Client: The target is a cupin from Halomonadaceae: MSMPQPERLHLDSDAATGYPNSPLPVLVYRQVLDISNAEERADAFESMFKRHGWPPAWRYHLYDFDHFHSTAHEALGIFRGQARARLGGPNGQELMLYPGDVLVLPAGVGHASLEADDDFCMVGAYPPDQKPEIERGDPAQLAAAKARVAAVALPEDSPAGGSLAELWREDS

The starting binder is a nanobody, numbered sequentially along its chain: EVQLVESGGGLVQAGESLRLSCAASGSDISKDSVGWYRQPPGKQREGVAAILDNGMTIYAESVKGRFAISKANAKNTVYLQMNSLRPEDTAVYYCKVHTRSGNYWGQGTQVTVSS

The two are predicted to dock like this:
Amino acid sequence: MSMPQPERLHLDSDAATGYPNSPLPVLVYRQVLDISNAEERADAFESMFKRHGWPPAWRYHLYDFDHFHSTAHEALGIFRGQARARLGGPNGQELMLYPGDVLVLPAGVGHASLEADDDFCMVGAYPPDQKPEIERGDPAQLAAAKARVAAVALPEDSPAGGSLAELWREDS
Amino acid sequence: EVQLVESGGGLVQAGESLRLSCAASGSDISKDSVGWYRQPPGKQREGVAAILDNGMTIYAESVKGRFAISKANAKNTVYLQMNSLRPEDTAVYYCKVHTRSGNYWGQGTQVTVSS
């Protein structure tokens, strides 16, 4: 299946809450799998991410507190259930996540679950050698967090396929 | 059939420690993410700690530095070591496993911390 163009969400740094976010957009791919079985969707996401150079790391839910990773870009493949998420920290934007969706979160972007099905689950993956830490917003640490975000290497390919350099260069 | 059995709860004094166990059957927790959740009296269930299928650990801010989650893969068991307990840690504690086929909860174990 050819991959549709992702939606782009831009999330500015939030000094009041200490969420660096990113000059790079979050990429949102909607319903990229024609698979109805949740286990098959999970396998397909793991295979997809691995094939595009994002080794899958885990299967878990989205945490119910705002957090970010200043040291790693993150791929999320929703394989079971739905969730209402917030991106960009406490003052960020809400969106619904459905099975078959893929999110690519640039390093620094806040994210949290506001509400989720009990059976909600997703595949998480990171580029090789990028290791996330769970970080909360802290205005006093914002400058250091932004510096770490700026230093994270850009992967060659999107976890969903295609050149990430082109997808993240959309306006440049 | 996936089954999870929590144990190790009880009544303790503030400042004391407890170790909760979550013994799994019907799944291999070395390949699954497992979380501990708690439901304080009159409140909604909240996440406490998790150990993901890749070994990464996550803690709620309120317990960070006091609680430690670990796995014993040979025993198919996840532990929650709870140190420096406070009255606000009083809750029913549940474990939850995220498997390929579904998410499964244990029945819970009561922890009560008196002042």
């Amino acid at each position: 299946m050819s991959m549709p163009q992702p939606e782009r969400l831009h999330l500015d740094s939030d000094a009041a809450t200490g969420y660096p976010n990113s000059p790079l957009p979050v990429l949102v791919y909607r319903q990229v799998l024609d698979i109805s079985n949740a286990e098959e969707r999970a396998d397909a996401f793991e295979s997809m991410f691995k094939r595009h150079g994002w080794p899958p790391a885990w299967r878990y839910h989205l945490y119910d507190f705002d957090h970010f990773h200043s040291t790693a870009h993150e791929a999320l493949g929703i394989f079971r259930g739905q969730a209402r998420a917030r991106l960009g920290g406490p003052n960020g934007q809400e969106l619904m996540l459905y099975p078959g969706d893929v999110l690519v979160l640039p390093a620094g972007v806040g994210h949290a679950s506001l509400e989720a099905d009990d059976d909600f689950c997703m595949v998480g993956a990171y580029p090789p050698d990028q290791k996330p830490e769970i970080e909360r917003g802290d205005p006093a640490q914002l400058a250091a967090a932004k510096a770490r975000v700026a230093a994270v290497a850009l992967p060659e390919d999107s976890p969903a396929g295609g050149s990430l350099a082109e997808l993240w260069r959309e306006d440049s | 059939e996936v089954q999870l059995v929590e144990s190790g709860g009880g009544l303790v004094q503030a400042g004391e420690s407890l170790r909760l166990s979550c013994a799994a059957s019907g799944s291999d927790i070395s390949k699954d993410s497992v979380g501990w959740y708690r439901q304080p009296p009159g409140k909604q269930r909240e996440g406490v700690a998790a150990i993901l299928d890749n070994g990464m650990t996550i803690y709620a801010e309120s317990v960070k530095g006091r609680f430690a989650i670990s796995k014993a893969n040979a025993k198919n068991t996840v532990y929650l070591q709870m140190n420096s307990l406070r009255p606000e840690d009083t809750a029913v504690y549940y474990c939850k496993v995220h498997t390929r086929s579904g998410n499964y909860w244990g029945q819970g174990t009561q922890v009560t911390v008196s002042s």

How does it sit on the target?

Consultant: The structures and binding effects here are all model predictions, not experimental findings. The binder's S33, Y37, A50, L52 and H98 gather around target Y60, while CDR2 residues L52, D53 and N54 lie against target W58. In CDR3, K96 and R100 form salt bridges with target D118 and D43, respectively, and N103 hydrogen-bonds to target R80 and the backbone of target D118, D119 and F120.

Client: Is the S33Y/L52P/D53F variant worse at binding than the starting design?

Consultant: Yes, it is predicted to be far worse, with no reliable placement on the target. Binder S33 and D53 originally hydrogen-bond to the backbone of target R59. Aromatic rings may disrupt those bonds, and proline may distort CDR2, but the effects cannot be separated.

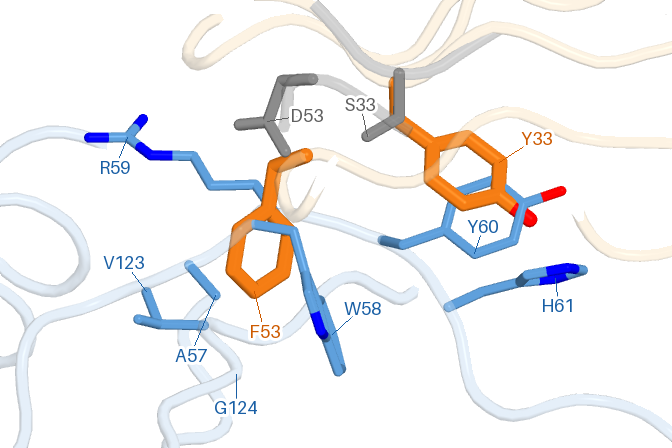
S33Y/D53F is laid onto the earlier pose, with old side chains gray, new ones orange, and target residues, including W58, R59 and Y60, blue. The close-ups each come from a single predicted structure, whose polar contacts are dashed; the text counts only contacts that most of the models share.

Client: Does L52Y show enhanced affinity over the starting design?

Consultant: No, predicted affinity is diminished. Binder L52 rests against target W58 and Y60. Tyrosine may be too bulky for that space, though the variant's pose is too uncertain to confirm it.

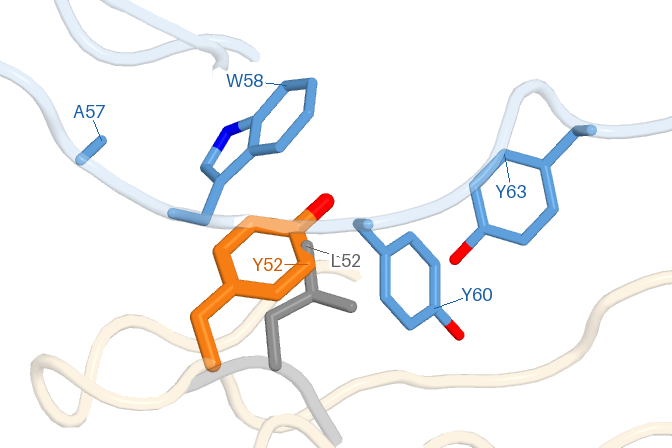
L52Y is shown with target W58, Y60 and Y63.

Client: Would N103D be expected to raise or lower binding?

Consultant: Lower it, most likely, and its position on the target is unresolved. Binder N103 has an amide that can donate hydrogen bonds to the target backbone. Aspartate cannot, and its charge may be unwelcome beside target D118 and D119.

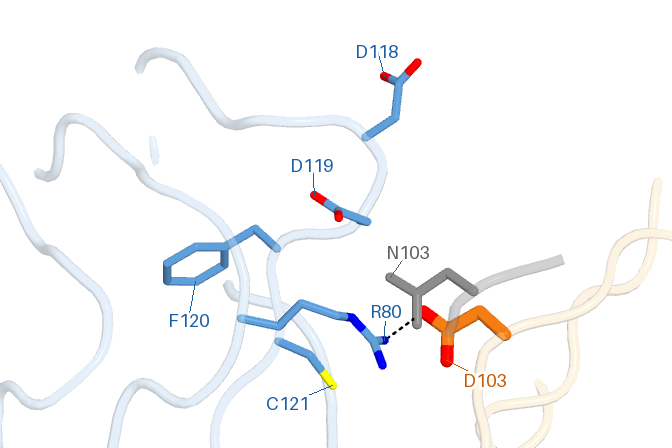
N103D is shown with target R80, D118, D119 and F120.

Client: Does S33L/D53W/R100H reduce the binder's affinity?

Consultant: Yes, it sharply reduces predicted affinity. The edits replace the side chains bonding to the backbone of target R59 and the arginine paired with target D43. Without a dependable pose, no single edit can be blamed.

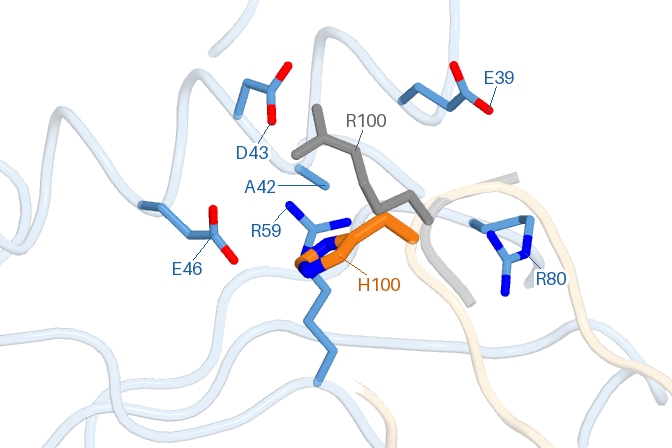
R100H is laid onto the earlier pose beside target E39, D43 and R59.

Client: Can D53L/T99N out-bind the starting design?

Consultant: No, it is predicted to fall far short, and its new contacts are unclear. Leucine cannot reproduce the side-chain hydrogen bond of binder D53. Binder T99 reaches target R80 through its backbone, so the contacts do not explain what T99N contributes.

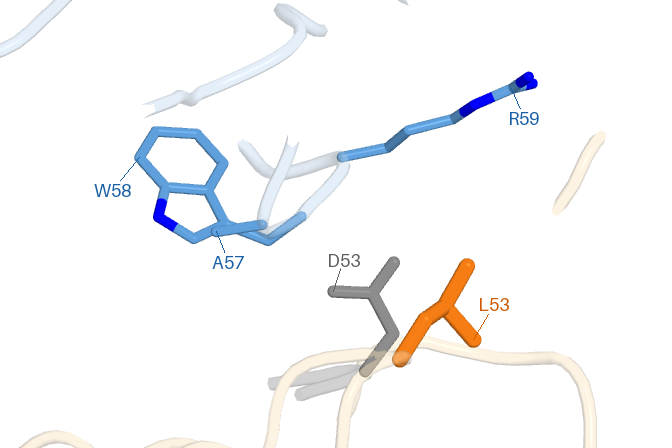
D53L is shown with target A57, W58 and R59.

Client: Is S33G/G35Q/D53N worse at binding than the starting design?

Consultant: Yes, far worse in the predictions, with no settled binding mode. Glycine removes the hydroxyl of binder S33, while glutamine adds bulk where binder G35 just grazes target Y60. Either could hurt, but neither is isolated.

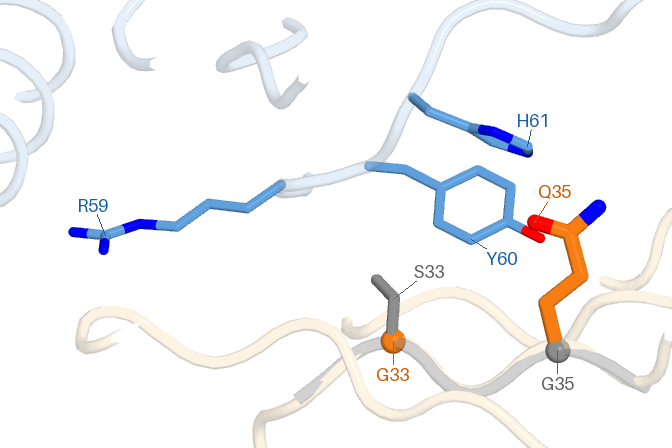
S33G/G35Q is laid onto the earlier pose beside target R59, Y60 and H61.

Client: Does D53L/K96N/S101K show enhanced affinity?

Consultant: No, computed affinity is greatly diminished, and the pose is uncertain. Lysine at binder position 101 might suit nearby target E39. However, the variant gives up the charge that pairs with target D118 and the polar group that bonds to target R59, which may outweigh any gain.

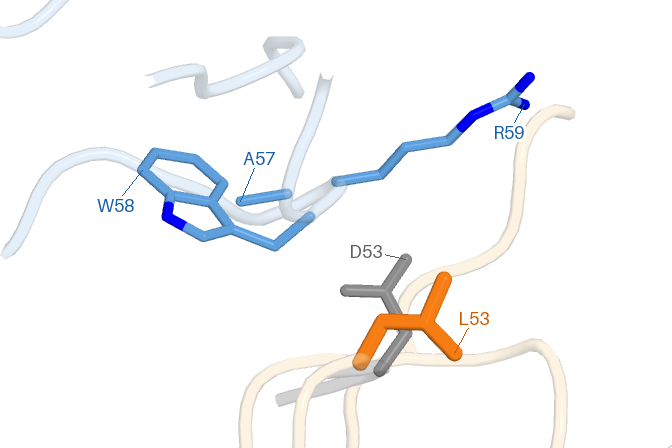
D53L is laid onto the earlier pose beside target W58 and R59.

Client: Would S101R/G102L be expected to raise or lower binding?

Consultant: Lower it, most likely. Binder S101 touches target E39, and binder G102 skims target R80. Larger side chains may crowd this loop or restrict its shape, though no trustworthy pose shows how.

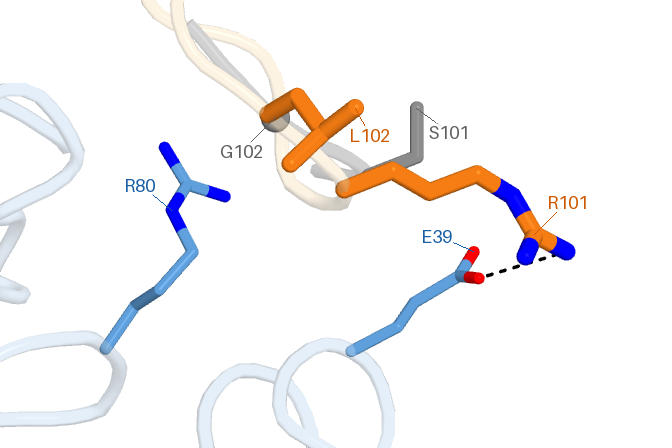
S101R/G102L is shown with target E39 and R80.

Client: Does D53V reduce the binder's affinity?

Consultant: Yes, it reduces predicted affinity and leaves the placement doubtful. Valine could plausibly still touch target W58, but its side chain cannot hydrogen-bond to the backbone of target R59. This lone edit suggests that polarity matters at binder position 53.

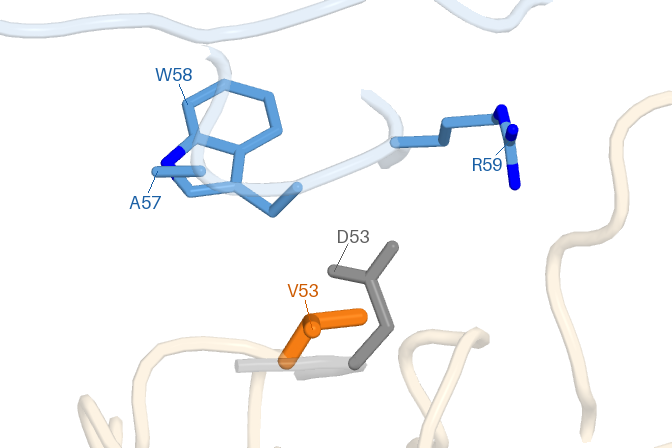
D53V is shown with target A57, W58 and R59.

Client: Can L52A/G102L out-bind the starting design?

Consultant: No, it is expected to fall far short, with no clear pose. Alanine removes most of the surface that binder L52 offers target W58 and Y60. G102L again accompanies a loss, but its own share is unknown.

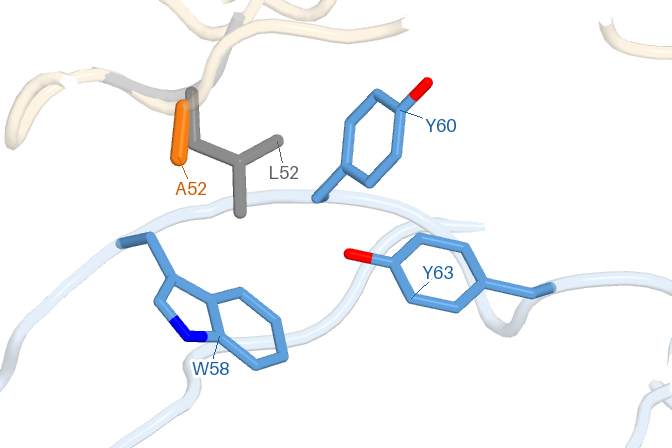
L52A is laid onto the earlier pose beside target W58, Y60 and Y63.

Client: Is S33Y/N54D/S101A worse at binding than the starting design?

Consultant: Yes, it is modelled as far worse and cannot be placed reliably. Tyrosine may not fit where binder S33 meets target R59 and Y60. The added charge beside target A57 and W58, or the trimmed side chain beside target E39, could also contribute.

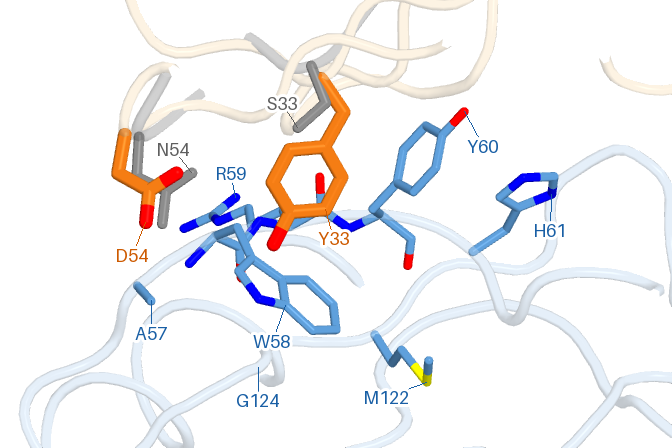
S33Y/N54D is laid onto the earlier pose beside target A57, W58, R59 and Y60.

Client: Does M56W show enhanced affinity over the starting design?

Consultant: Yes, predicted affinity is enhanced. Binder M56 only brushes target W58, Y126 and P132, whereas tryptophan lies against them and also reaches target K131. Its broad ring appears to cover a largely nonpolar patch that methionine leaves underused. This becomes the best design so far.

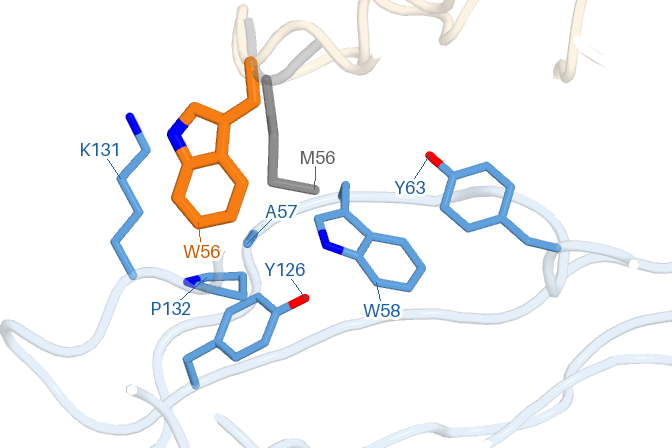
M56W is shown with target W58, Y126, K131 and P132.

Client: Relative to that design, would D53N/H98V be expected to raise or lower binding?

Consultant: Raise it, most likely. Binder N53 preserves the contact with target W58 and the bond to the backbone of target R59. Binder V98 still touches target Y60 but lets go of target H61 and C121. Elsewhere, binder K31 gains a backbone hydrogen bond to target R59, while binder K96 loses its hold on target D118. These mixed changes do not clearly explain the gain. Both edits carry forward.

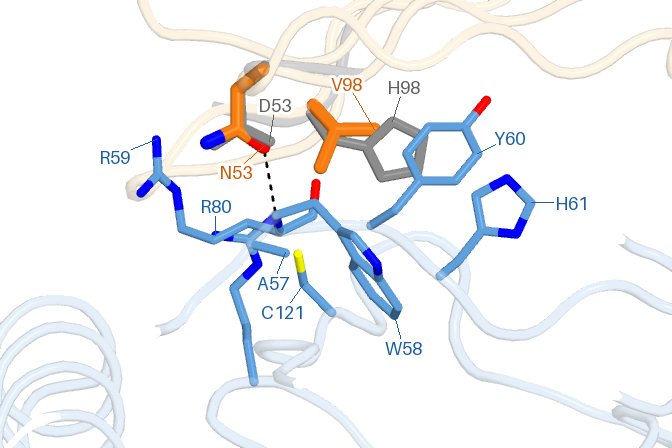
D53N/H98V is shown with target W58, R59, Y60 and H61.

Client: Does V98F/R100G/N103S reduce affinity from there?

Consultant: No, it raises predicted affinity. Binder F98 extends beyond target Y60 to H61 and C121. Binder G100 gives up arginine's salt bridge with target D43 and its contacts with target E39 and R59, yet keeps the backbone bond to target R80. Binder S103 retains contact with target R80 and D119 but loses its bond to target D118, which binder K96 engages again. Fuller packing may explain the gain, though no edit is isolated. All three join the best design so far.

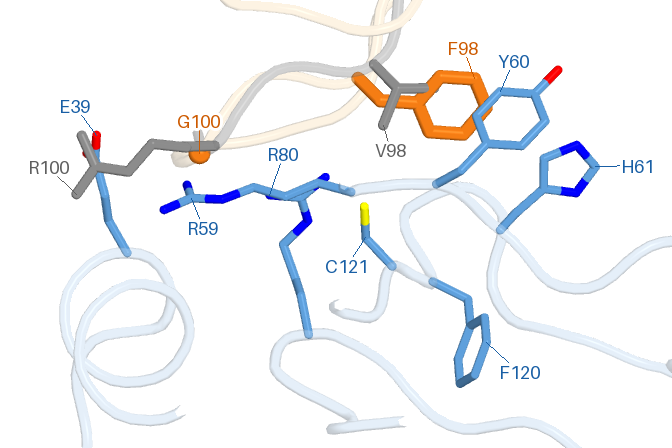
V98F/R100G is shown with target Y60, H61, R80 and C121.

Client: Can A50L out-bind the best design so far?

Consultant: No, it is predicted to fall far short, with no credible pose. The methyl group of binder A50 already meets target Y60, so there is probably no room for leucine. Extra hydrophobic surface helps only where it fits.

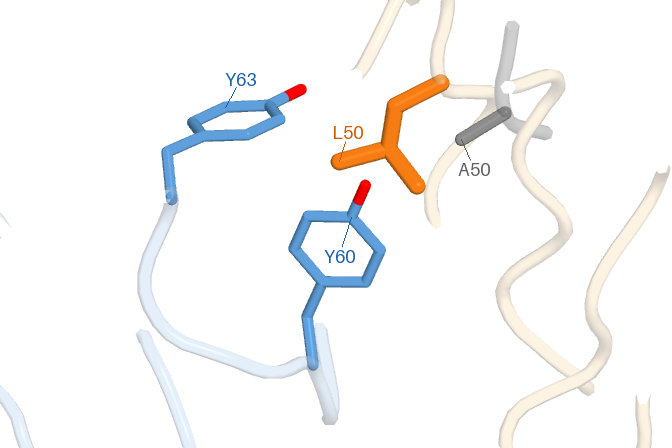
A50L is shown with target Y60 and Y63.

Client: Is W56M/F98V/G100S worse at binding than the best design so far?

Consultant: Yes, it is predicted to be worse. Binder M56 again makes only glancing contact with target W58, Y126 and P132, and binder V98 no longer reaches target C121. Binder S100 adds a hydrogen bond to target E39, which apparently does not make up for losing the aromatic rings.

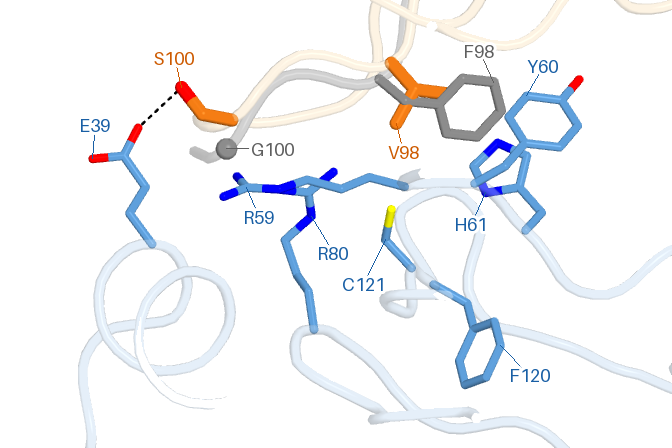
F98V/G100S is shown with target E39, Y60, H61 and C121.

Client: Does F98H/G100N/S103P show enhanced affinity over the best design so far?

Consultant: No, modelled affinity is greatly diminished. Binder H98 loses contact with target C121, and binder P103 loses the hydrogen bond to target R80. Proline may also strain the loop. Binder N100 gains hydrogen bonds to target E39 and R59, so new polar contacts do not guarantee a better variant.

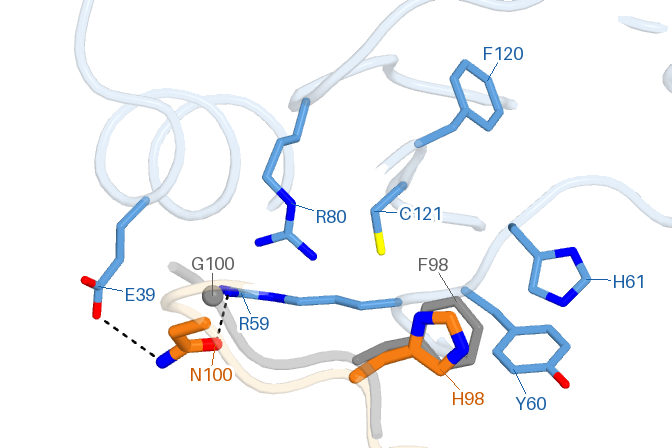
F98H/G100N is shown with target E39, R59, Y60 and C121.

Client: Would N53D/F98V/G102R be expected to raise or lower binding against the best design so far?

Consultant: Lower it, most likely. Binder D53 keeps asparagine's contacts, but binder V98 loses target H61, and binder R102 brings a positive charge against target R80. Binder K96 releases target D118 as binder R45 pairs with it, and binder T99 loses its bond to target R80. Repulsion and thinner packing are plausible causes.

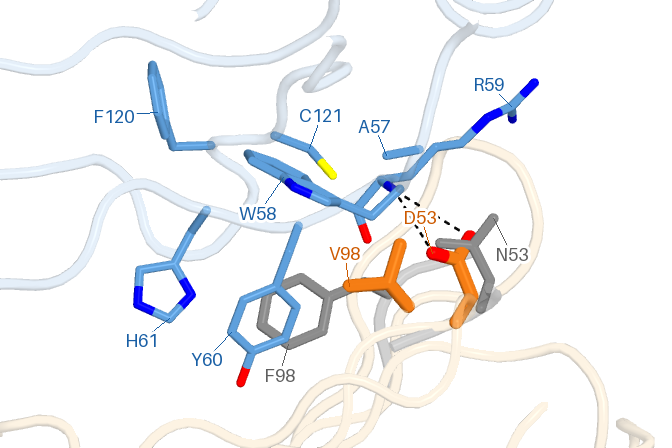
N53D/F98V is shown with target W58, R59, Y60 and H61.

Client: Which design is best overall?

Consultant: The one carrying D53N/M56W/H98F/R100G/N103S relative to the start. It is predicted to bind far better than the starting design, with a confidently modelled interface.

Its sequence is: EVQLVESGGGLVQAGESLRLSCAASGSDISKDSVGWYRQPPGKQREGVAAILNNGWTIYAESVKGRFAISKANAKNTVYLQMNSLRPEDTAVYYCKVFTGSGSYWGQGTQVTVSS

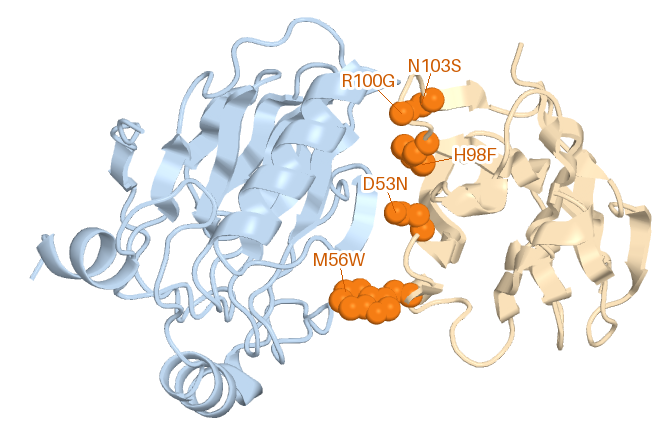
The whole final complex shows the target in pale blue and the binder in pale orange, with side chains that differ from the start as orange spheres.

Client: What does this target want from a binder?

Consultant: The predictions favor close packing around target W58 and Y60. On the binder, that means small S33 and A50, aliphatic L52, and aromatic rings where there is room: W56 against target W58, Y126, K131 and P132, and F98 against target Y60, H61 and C121. The evidence is cleaner for W56, since F98 arrives with other edits.

They also favor a polar network. Binder S33 and N53 bond to the backbone of target R59, binder Y37 to target Y60 and H61, and binder K96 and W105 to target D118. Binder S103 and the backbone of T99 and G100 hold target R80, while the salt bridge to target D43 appears dispensable.

Single edits argue against more bulk at binder positions 50 and 52, a nonpolar side chain at 53, and a negative charge at 103. More tentatively, combined edits argue against large residues at binder positions 33 and 102, and proline at 52 or 103.